Mutating an antibody Fv against an S1 motif domain-containing protein

The target is an S1 motif domain-containing protein, or possibly one domain of it: MTKFKCVKSTSSSEYSPKVGDVIEGRIMHVERRGKIEPRILLSKVSDRKDANGNPYFGEGENIPLEGGIWSWEEVK

The starting binder is an antibody Fv with heavy and light variable domains: VH: EVQLVQSGAEVKKPGESLKISCKGSGYNFAKSWIGWVRQMPGKGLEWMGIIWIGDSDIRYSPSFQGQVTISADKSISTAYLQWSSLKASDTAMYYCARGPGHYHARHALAYWGQGTLVTVSS VL: QSVLTQPPSVSGAPGQRVTISCTGSSSNIGGGSSVHWYQQLPGTAPKLLIYGNKYRPSGVPDRFSGSKSGTSASLAITGLQSEDEADYYCQSYDILLDTAVFGGGTKLTVL

Predicted starting complex, target first:
Amino acid sequence: MTKFKCVKSTSSSEYSPKVGDVIEGRIMHVERRGKIEPRILLSKVSDRKDANGNPYFGEGENIPLEGGIWSWEEVK
Amino acid sequence: EVQLVQSGAEVKKPGESLKISCKGSGYNFAKSWIGWVRQMPGKGLEWMGIIWIGDSDIRYSPSFQGQVTISADKSISTAYLQWSSLKASDTAMYYCARGPGHYHARHALAYWGQGTLVTVSS
Amino acid sequence: QSVLTQPPSVSGAPGQRVTISCTGSSSNIGGGSSVHWYQQLPGTAPKLLIYGNKYRPSGVPDRFSGSKSGTSASLAITGLQSEDEADYYCQSYDILLDTAVFGGGTKLTVL
Repeated sequence: MTKFKCVKSTSSSEYSPKVGDVIEGRIMHVERRGKIEPRILLSKVSDRKDANGNPYFGEGENIPLEGGIWSWEEVK
Repeated sequence: EVQLVQSGAEVKKPGESLKISCKGSGYNFAKSWIGWVRQMPGKGLEWMGIIWIGDSDIRYSPSFQGQVTISADKSISTAYLQWSSLKASDTAMYYCARGPGHYHARHALAYWGQGTLVTVSS
Repeated sequence: QSVLTQPPSVSGAPGQRVTISCTGSSSNIGGGSSVHWYQQLPGTAPKLLIYGNKYRPSGVPDRFSGSKSGTSASLAITGLQSEDEADYYCQSYDILLDTAVFGGGTKLTVL
């Protein structure tokens, strides 16, 4: 399992990952529109929880490594 | 409070065009996405497609690619679903829906419009 | 033919436990994609019941629970009540189709 640090977050939600947050997962690749795109398949989510104790990202979600609302970089 | 309010029921004939709307309020519409779901009478839910409002990135389910047009006008916080030529088989309830504001889960539909019933008959 | 397979119907008596299965493939649930569940009461829009395999939105009672294993997911309802009579849908993401996909739906009858 690899750790990833959030390096971009444009979400206004207080429960969304923020820059500096760490998650765990594995890189997976998907072919979309003729391109191979890297995604993170989550195995451990951010510590940010809502009032019900729910994380913003669930385990088993796959999210883009970069682009969109969030971007992530691998942590050694 | 997050709300999605859809345009009213439509009764149309085959071959006519139609554009139905979904107006979002209570959140930053431009920084979110809208998904569209079809439910034919007595049938299950079908994912039609999604629009990420801020960059107008649109993804259609393969079954709906080329069959409908998804669009949005972020200046009035409204998403659209449009047909150029309706068929009787387009008779269905159409829902717009949006992801969670404080939790994610890609393509989870946390907030739903009330639905727009489209009836296409001779 | 839905991408995700659910039983067309299930039933149980009040107070009992029922489960609703959702079977996918290696390109969706089996590939690690999460599963979401929706309840649709007659004549109403669907309501998000479970997201991210097992998490409940605010207002959903804890007698609803979800799980995922292999290529399948399951929704469990304990302490079955007459108001649970509804249609239930699973949803996941398919990485080959590059789209969300639904199960065919399950009608729950409370006997």

The site is a patch of loops and strands. At the start, heavy CDR3 lies against target Tyr15, Asp50, Tyr56 and Phe57, while the light chain meets target Val30, Arg32 and the stretch from Asn54 to Glu61. Binder residues are labelled heavy or light, and numbering is sequential along each chain. Nothing here is measured in the lab: both the structures and the changes in binding come from a predictive model. Each trial mutates the best design so far, the incumbent, and its mutations are kept only if the variant scores above it.

Trial 1 changes heavy histidine 104 to valine. The histidine rests against target Tyr56 and Phe57, and its backbone hydrogen-bonds to that of Tyr56. The variant scores below the incumbent. The model cannot place it with confidence, so we can only infer that valine replaces the ring's packing poorly in this setting.

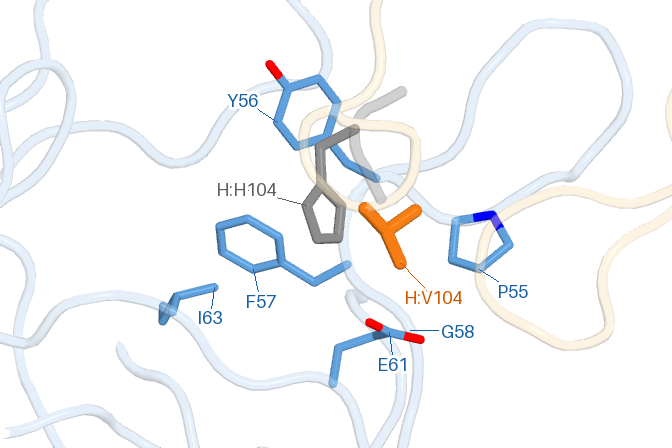
Heavy histidine 104 (old side chain, gray) to valine (new, orange), with target residues including Tyr56 and Phe57 in blue. Dashes in these pictures mark polar contacts in a single prediction; the discussion ignores those that don't recur across predictions.

Trial 2 pairs heavy histidine 104 to valine with light isoleucine 95 to glutamate. The histidine touches target Tyr56 and Phe57, and the isoleucine touches target Val30. By the model, this variant is far less likely to bind, and it has no reliable pose. The drop exceeds that for valine alone, suggesting a further cost from putting a charge at a hydrophobic contact.

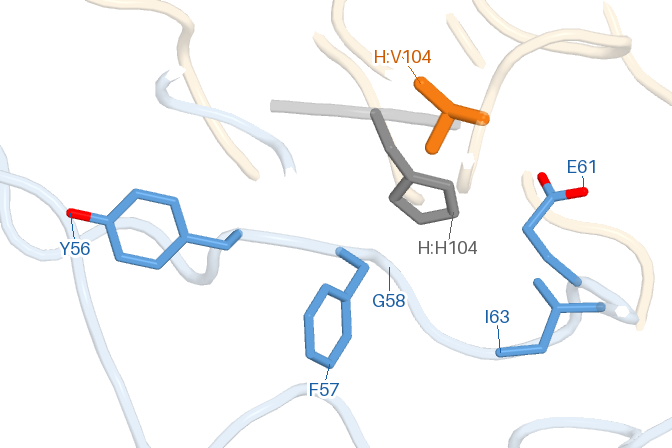
Heavy histidine 104 to valine, near target Tyr56, Phe57 and Glu61.

Trial 3 mutates light serine 34 to lysine and light isoleucine 95 to histidine. The serine hydrogen-bonds to target Glu61, while the isoleucine lies against target Val30. The modelled interface deteriorates sharply, leaving no trustworthy pose. Lysine might seem a good partner for glutamate, but its length may be awkward here, and either mutation could be responsible.

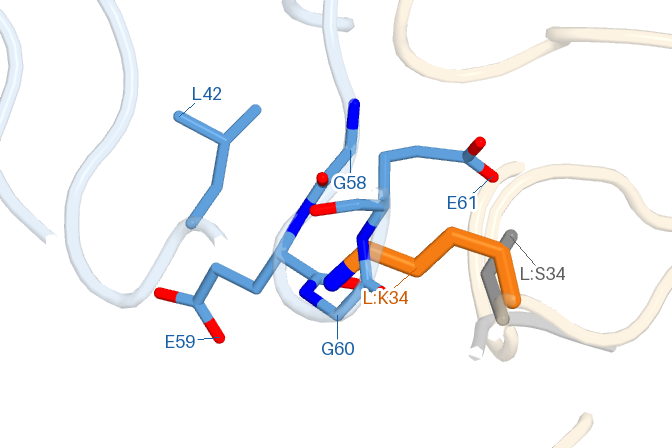
Light serine 34 to lysine near target Glu59 and Glu61, with the variant laid onto the earlier pose.

Trial 4 changes heavy histidine 104 to isoleucine, at the contact with target Tyr56 and Phe57. The mutation is predicted to be strongly deleterious, and the pose is uncertain. Isoleucine and valine both branch close to the backbone, a shape that the starting loop may accommodate badly.

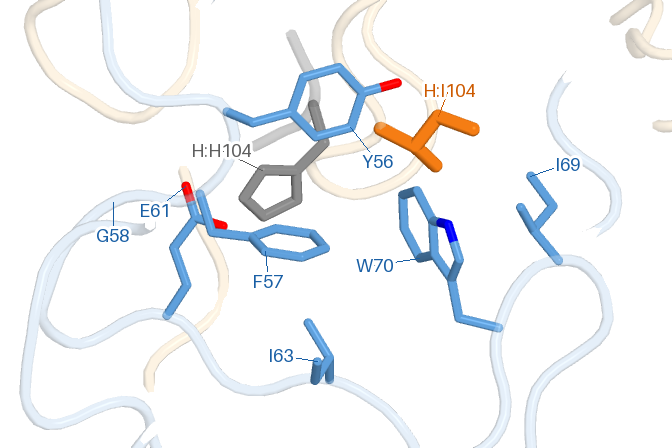
Heavy histidine 104 to isoleucine, near target Tyr56, Phe57 and Trp70.

Trial 5 combines heavy histidine 102 to serine with heavy histidine 104 to valine. The first histidine touches target Tyr15 and Asp50, the second target Tyr56 and Phe57. The modelled interface improves, and this variant becomes the incumbent.

Heavy Ser102 hydrogen-bonds to target Asp50 and touches Tyr56, while heavy Val104 keeps the backbone bond to target Tyr56. The binder also shifts: heavy Lys31 and Ser32 gain hydrogen bonds to target Glu14, and heavy Trp33 meets target Tyr15. Heavy Arg106 escapes the like charge of target Arg39, although light Ile95 leaves target Val30. Only the serine separates this variant from trial 1, so it makes the difference when valine is present, probably by letting the loop settle differently. A mutation's effect can depend on its neighbours.

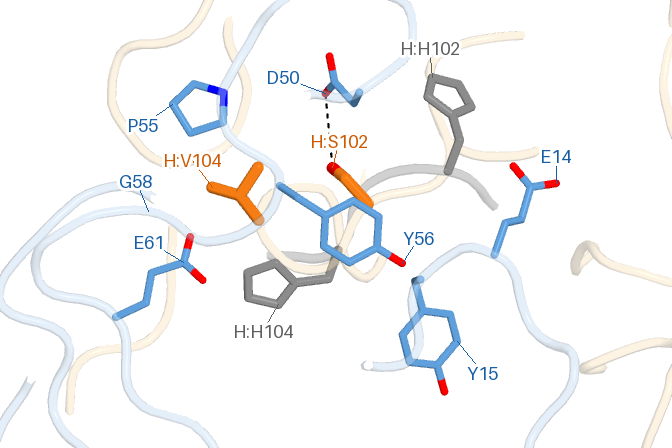
Heavy histidine 102 to serine and histidine 104 to valine, near target Tyr15, Asp50 and Tyr56.

Trial 6 changes heavy arginine 98 to histidine and heavy serine 102 to valine. The arginine forms a salt bridge with target Glu14, and the serine hydrogen-bonds to target Asp50. The variant scores far below the incumbent and cannot be placed reliably. Both polar contacts are plausibly lost, since histidine is shorter than arginine and mostly uncharged, and valine has no hydroxyl.

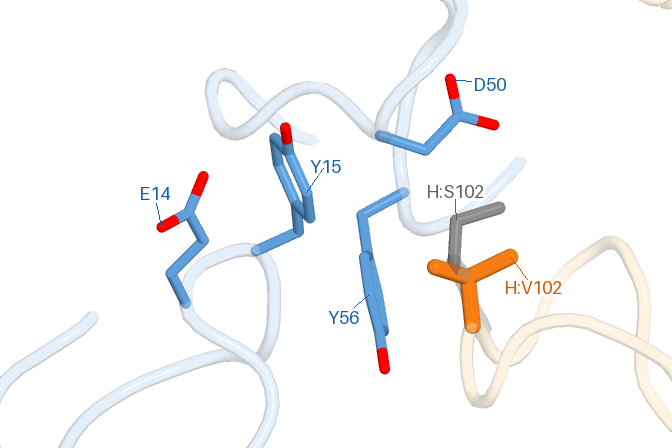
Heavy serine 102 to valine, near target Asp50 and Tyr56.

Trial 7 mutates heavy valine 104 to histidine and light serine 34 to glutamine. The valine has a backbone bond to target Tyr56 and touches Glu61, the serine's hydrogen-bond partner. The model finds binding less likely. Both new residues touch the target, but neither keeps its hydrogen bond, and a shift in pose pulls heavy CDR1 off target Glu14 and Tyr15. Extra bulk at either position may cause the displacement.

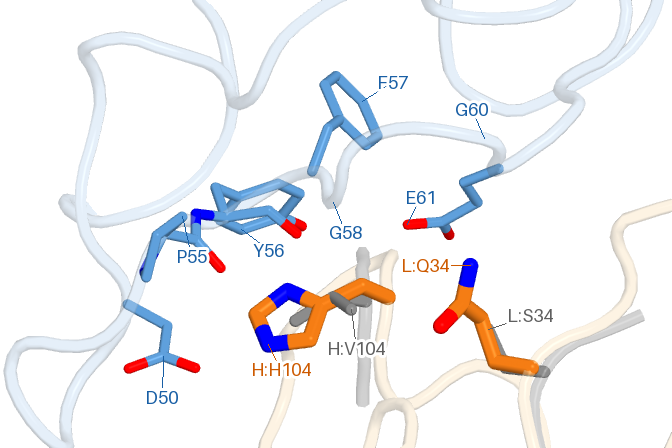
Heavy valine 104 to histidine and light serine 34 to glutamine, near target Tyr56, Phe57 and Glu61.

Trial 8 changes heavy tryptophan 33 to alanine and light serine 34 to asparagine. The tryptophan leans on target Tyr15, and the serine bonds to target Glu61. This variant scores above the incumbent and replaces it. Both contacts survive the substitutions. The backbone of heavy Gly99 gains a hydrogen bond to target Tyr15 as heavy Trp52 loses one, and heavy Tyr103 takes over from heavy Val104 against target Glu61. Removing the large ring may let target Tyr15 settle against the binder's backbone, but the asparagine could also account for the gain.

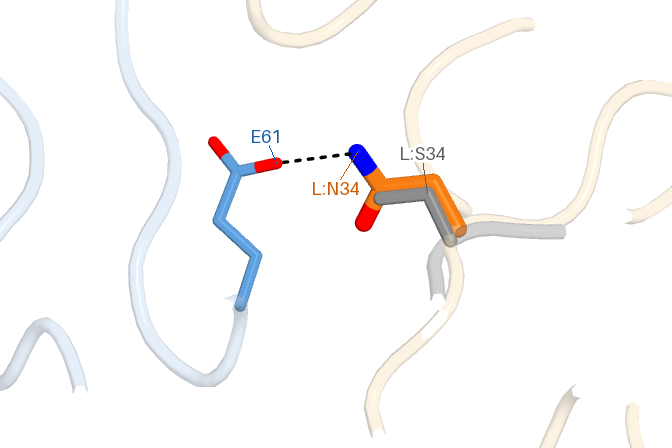
Light serine 34 to asparagine, beside target Glu61.

Trial 9 mutates heavy tyrosine 103 to phenylalanine and light tyrosine 55 to valine. The heavy tyrosine sits among target Tyr56, Phe57, Glu61, Ile63 and Trp70 and hydrogen-bonds to the backbone of target Asn62. The light one covers target Asn54 and Pro55. Together the mutations are predicted to be strongly deleterious. Phenylalanine keeps the packing but lacks the hydroxyl for the Asn62 bond. Valine no longer reaches target Pro55, and light Tyr51 and Arg56 lose contacts in the target's Asn52 to Asn54 loop. The damage probably involves both regions.

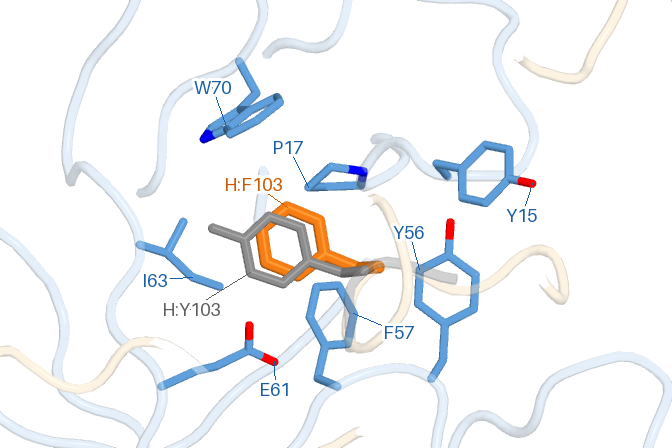
Heavy tyrosine 103 to phenylalanine, among target Tyr56, Phe57, Ile63 and Trp70.

Trial 10 changes heavy tryptophan 52 to phenylalanine and heavy valine 104 to isoleucine. The old residues contact target Tyr15 and Tyr56, respectively. The pair is predicted to be neutral, so the incumbent stays. Both contacts persist, the isoleucine also reaches target Gly58, and heavy Asp55 meets target Ser11. Compare trial 4: isoleucine now appears tolerated, perhaps because the loop sits differently with heavy Ser102.

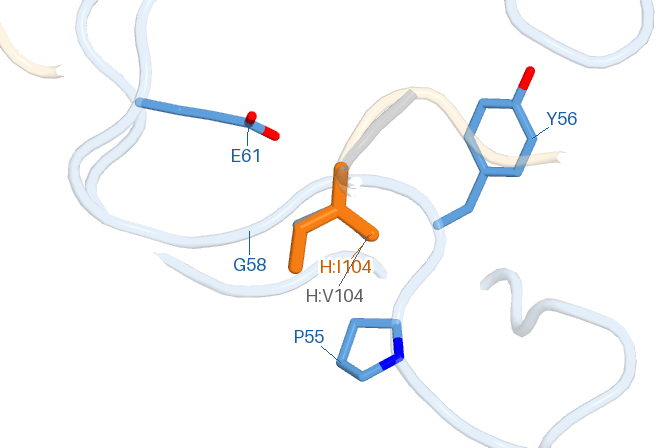
Heavy valine 104 to isoleucine, near target Tyr56 and Gly58.

Trial 11 mutates heavy glycine 101 to lysine and heavy serine 102 to aspartate. The glycine only grazes target Glu14, Tyr15 and Tyr56, while the serine rests against target Asp50 and Tyr56. The modelled interface deteriorates greatly. Lysine finds no lasting partner, aspartate keeps only the Tyr56 contact, and heavy CDR1 lets go of target Glu14 and Tyr15. Crowding by lysine and repulsion between the new aspartate and target Asp50 are both plausible causes.

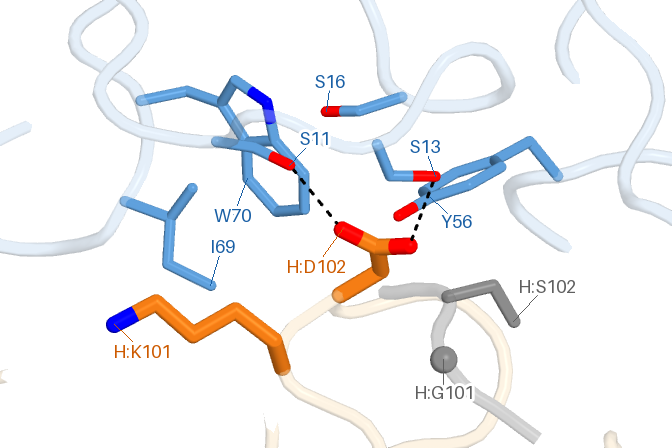
Heavy glycine 101 to lysine and serine 102 to aspartate, with target Ser13, Tyr56 and Trp70 and the old binder laid onto the new pose.

Trial 12 changes heavy valine 104 to glutamate and light asparagine 34 to serine. The valine packs and pairs its backbone with target Tyr56, and the asparagine bonds to target Glu61. The variant scores below the incumbent. Serine keeps the Glu61 bond, but glutamate makes no consistent contact. The pose shifts, with heavy Ser102 and Arg106 now bonding to target Tyr56 and heavy CDR1 losing target Glu14 and Tyr15. Since serine served in earlier incumbents, suspicion falls on placing an acid near target Glu61, though this trial does not isolate it.

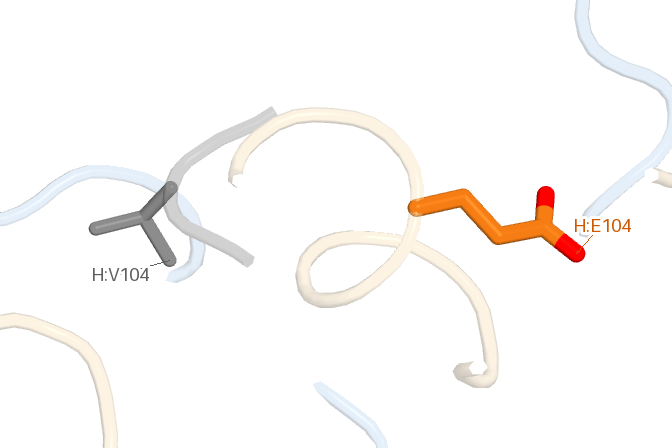
Heavy valine 104 to glutamate, with the old binder laid onto the new pose and no target residue near enough to draw.

Trial 13 mutates heavy arginine 98 to asparagine and heavy glycine 101 to serine. The arginine pairs with target Glu14, and the glycine brushes target Glu14, Tyr15 and Tyr56. The variant scores about level with the incumbent and is not kept. Serine stays as marginal as glycine. The salt bridge disappears, as do the hydrogen bonds from heavy Ser32 and Gly99. New contacts may compensate: heavy Lys31 packs against target Glu14, and heavy Asp55 engages target Ser11 and Ser12.

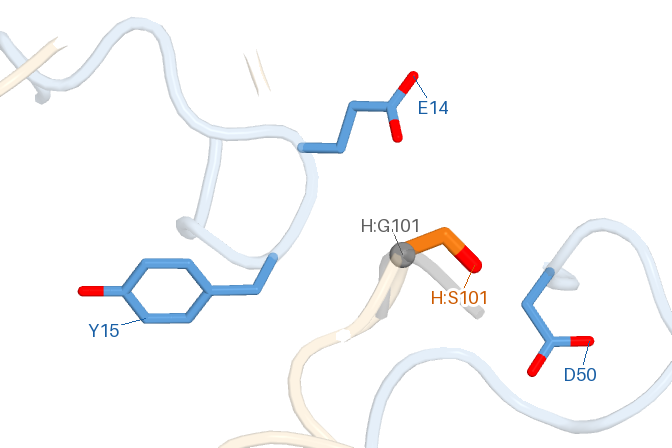
Heavy glycine 101 to serine, near target Glu14, Tyr15 and Asp50.

Trial 14 combines heavy tyrosine 103 to phenylalanine with light aspartate 98 to glutamate. The tyrosine lies among target Tyr56, Phe57, Ile63 and Trp70 and bonds to Asn62, while the aspartate forms salt bridges with target Arg32 and Arg33. By the model, the variant is less likely to bind. The salt bridges and ring packing remain, but the Asn62 bond is gone. As in trial 9, this points toward the hydroxyl, although neither trial tests it alone.

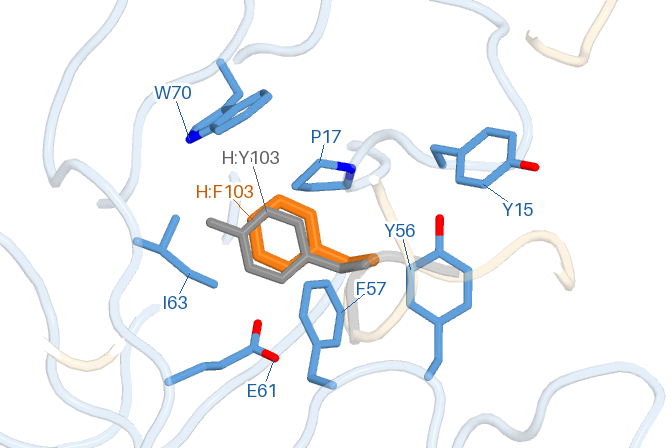
Heavy tyrosine 103 to phenylalanine, near target Pro17, Phe57, Ile63 and Trp70.

Trial 15 changes heavy glycine 54 to alanine. This CDR2 glycine has no persistent contact with the target. The mutation is predicted to be beneficial, giving a new incumbent. Alanine rests against target Ser13, while heavy Ala33 loses its contact with target Tyr15. The added methyl group probably fills a small gap at the edge of the interface.

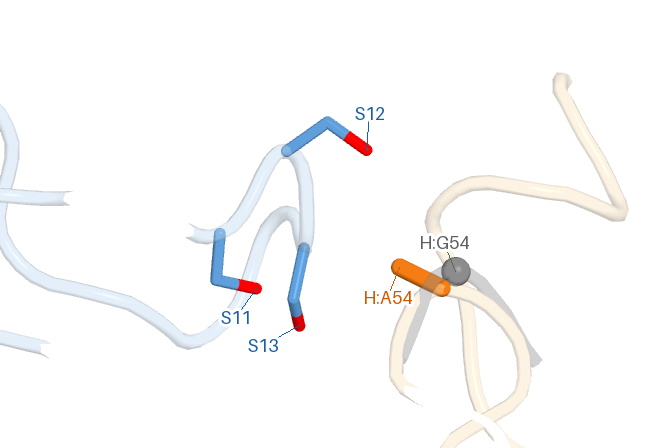
Heavy glycine 54 to alanine, beside target Ser11, Ser12 and Ser13.

Trial 16 mutates heavy serine 32 to histidine and light tyrosine 51 to arginine. The serine hydrogen-bonds to target Glu14, and the tyrosine, a framework residue, to target Asp50, Asn52 and Asn54. The variant scores far below the incumbent. No dependable pose is available to explain why, but either replacement could disrupt hydrogen bonds that need a particular reach and angle.

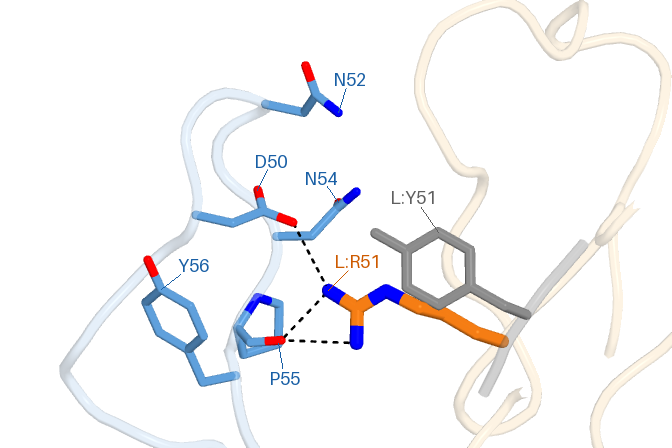
Light tyrosine 51 to arginine, near target Asp50, Asn52 and Asn54.

Trial 17 changes heavy tyrosine 103 to leucine. The tyrosine contacts target Tyr56, Phe57, Glu61, Asn62, Ile63 and Trp70. The modelled interface deteriorates severely. Leucine keeps the backbone bond to target Tyr56 and touches Tyr56 and Phe57, but misses the rest. Heavy Arg106 also loses its salt bridge to target Glu61, although heavy Ser102 regains a bond to target Asp50. Hydrophobicity alone seems insufficient in a pocket that suits a longer, aromatic side chain with a polar tip.

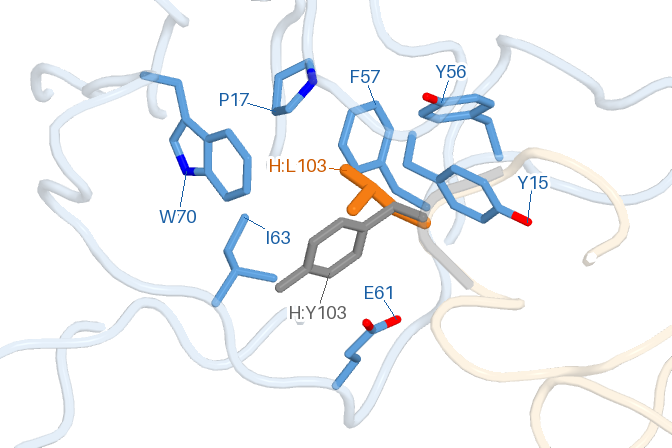
Heavy tyrosine 103 to leucine, among target Tyr56, Phe57, Ile63 and Trp70.

The best design overall is the incumbent from trial 15: VH: EVQLVQSGAEVKKPGESLKISCKGSGYNFAKSAIGWVRQMPGKGLEWMGIIWIADSDIRYSPSFQGQVTISADKSISTAYLQWSSLKASDTAMYYCARGPGSYVARHALAYWGQGTLVTVSS VL: QSVLTQPPSVSGAPGQRVTISCTGSSSNIGGGSNVHWYQQLPGTAPKLLIYGNKYRPSGVPDRFSGSKSGTSASLAITGLQSEDEADYYCQSYDILLDTAVFGGGTKLTVL

It differs from the start by heavy Ala33, Ala54, Ser102 and Val104 and light Asn34. It scores far above the starting design, and its interface is predicted with confidence.

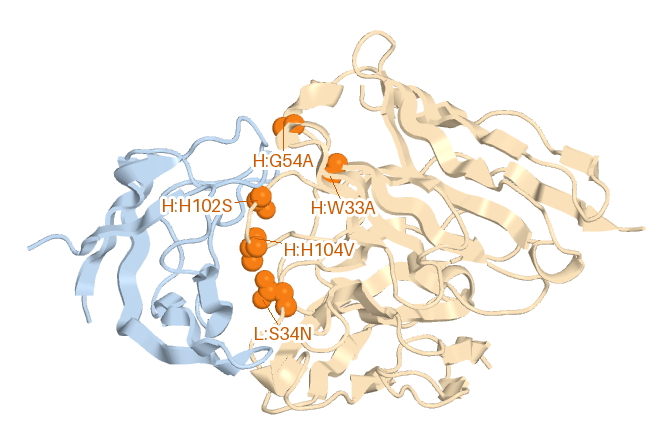
The final complex, with the target pale blue, the binder pale orange and side chains that differ from the start as orange spheres.

The predictions favor a binder centred on heavy CDR3. Heavy Tyr103 fills the pocket lined by target Tyr56, Phe57, Ile63 and Trp70 and bonds to Asn62, while heavy positions 103 and 104 pair their backbones with target Tyr56. Around this anchor they favor modest side chains: glycine or serine at heavy 101, serine at heavy 102 and, with that serine present, valine or isoleucine at heavy 104. Along target Ser11 to Tyr15, the preferred design has alanine at heavy 33 and 54, an aromatic ring at heavy 52, and hydrogen bonds from heavy Lys31 and Ser32. The salt bridge from heavy Arg98 appears replaceable.

On the light chain, the predictions favor keeping Tyr51 and Tyr55 against the target's Asp50 to Pro55 loop, a short polar residue at light 34 for target Glu61, and an acid at light 98 for target Arg32. They argue against replacing heavy Tyr103, adding charge at heavy 101, 102 or 104, and putting a long side chain at light 34. Much of this rests on paired mutations, so the firmest predicted preferences are the isolated ones: alanine over glycine at heavy 54, tyrosine over leucine at heavy 103, and serine over histidine at heavy 102 alongside heavy Val104.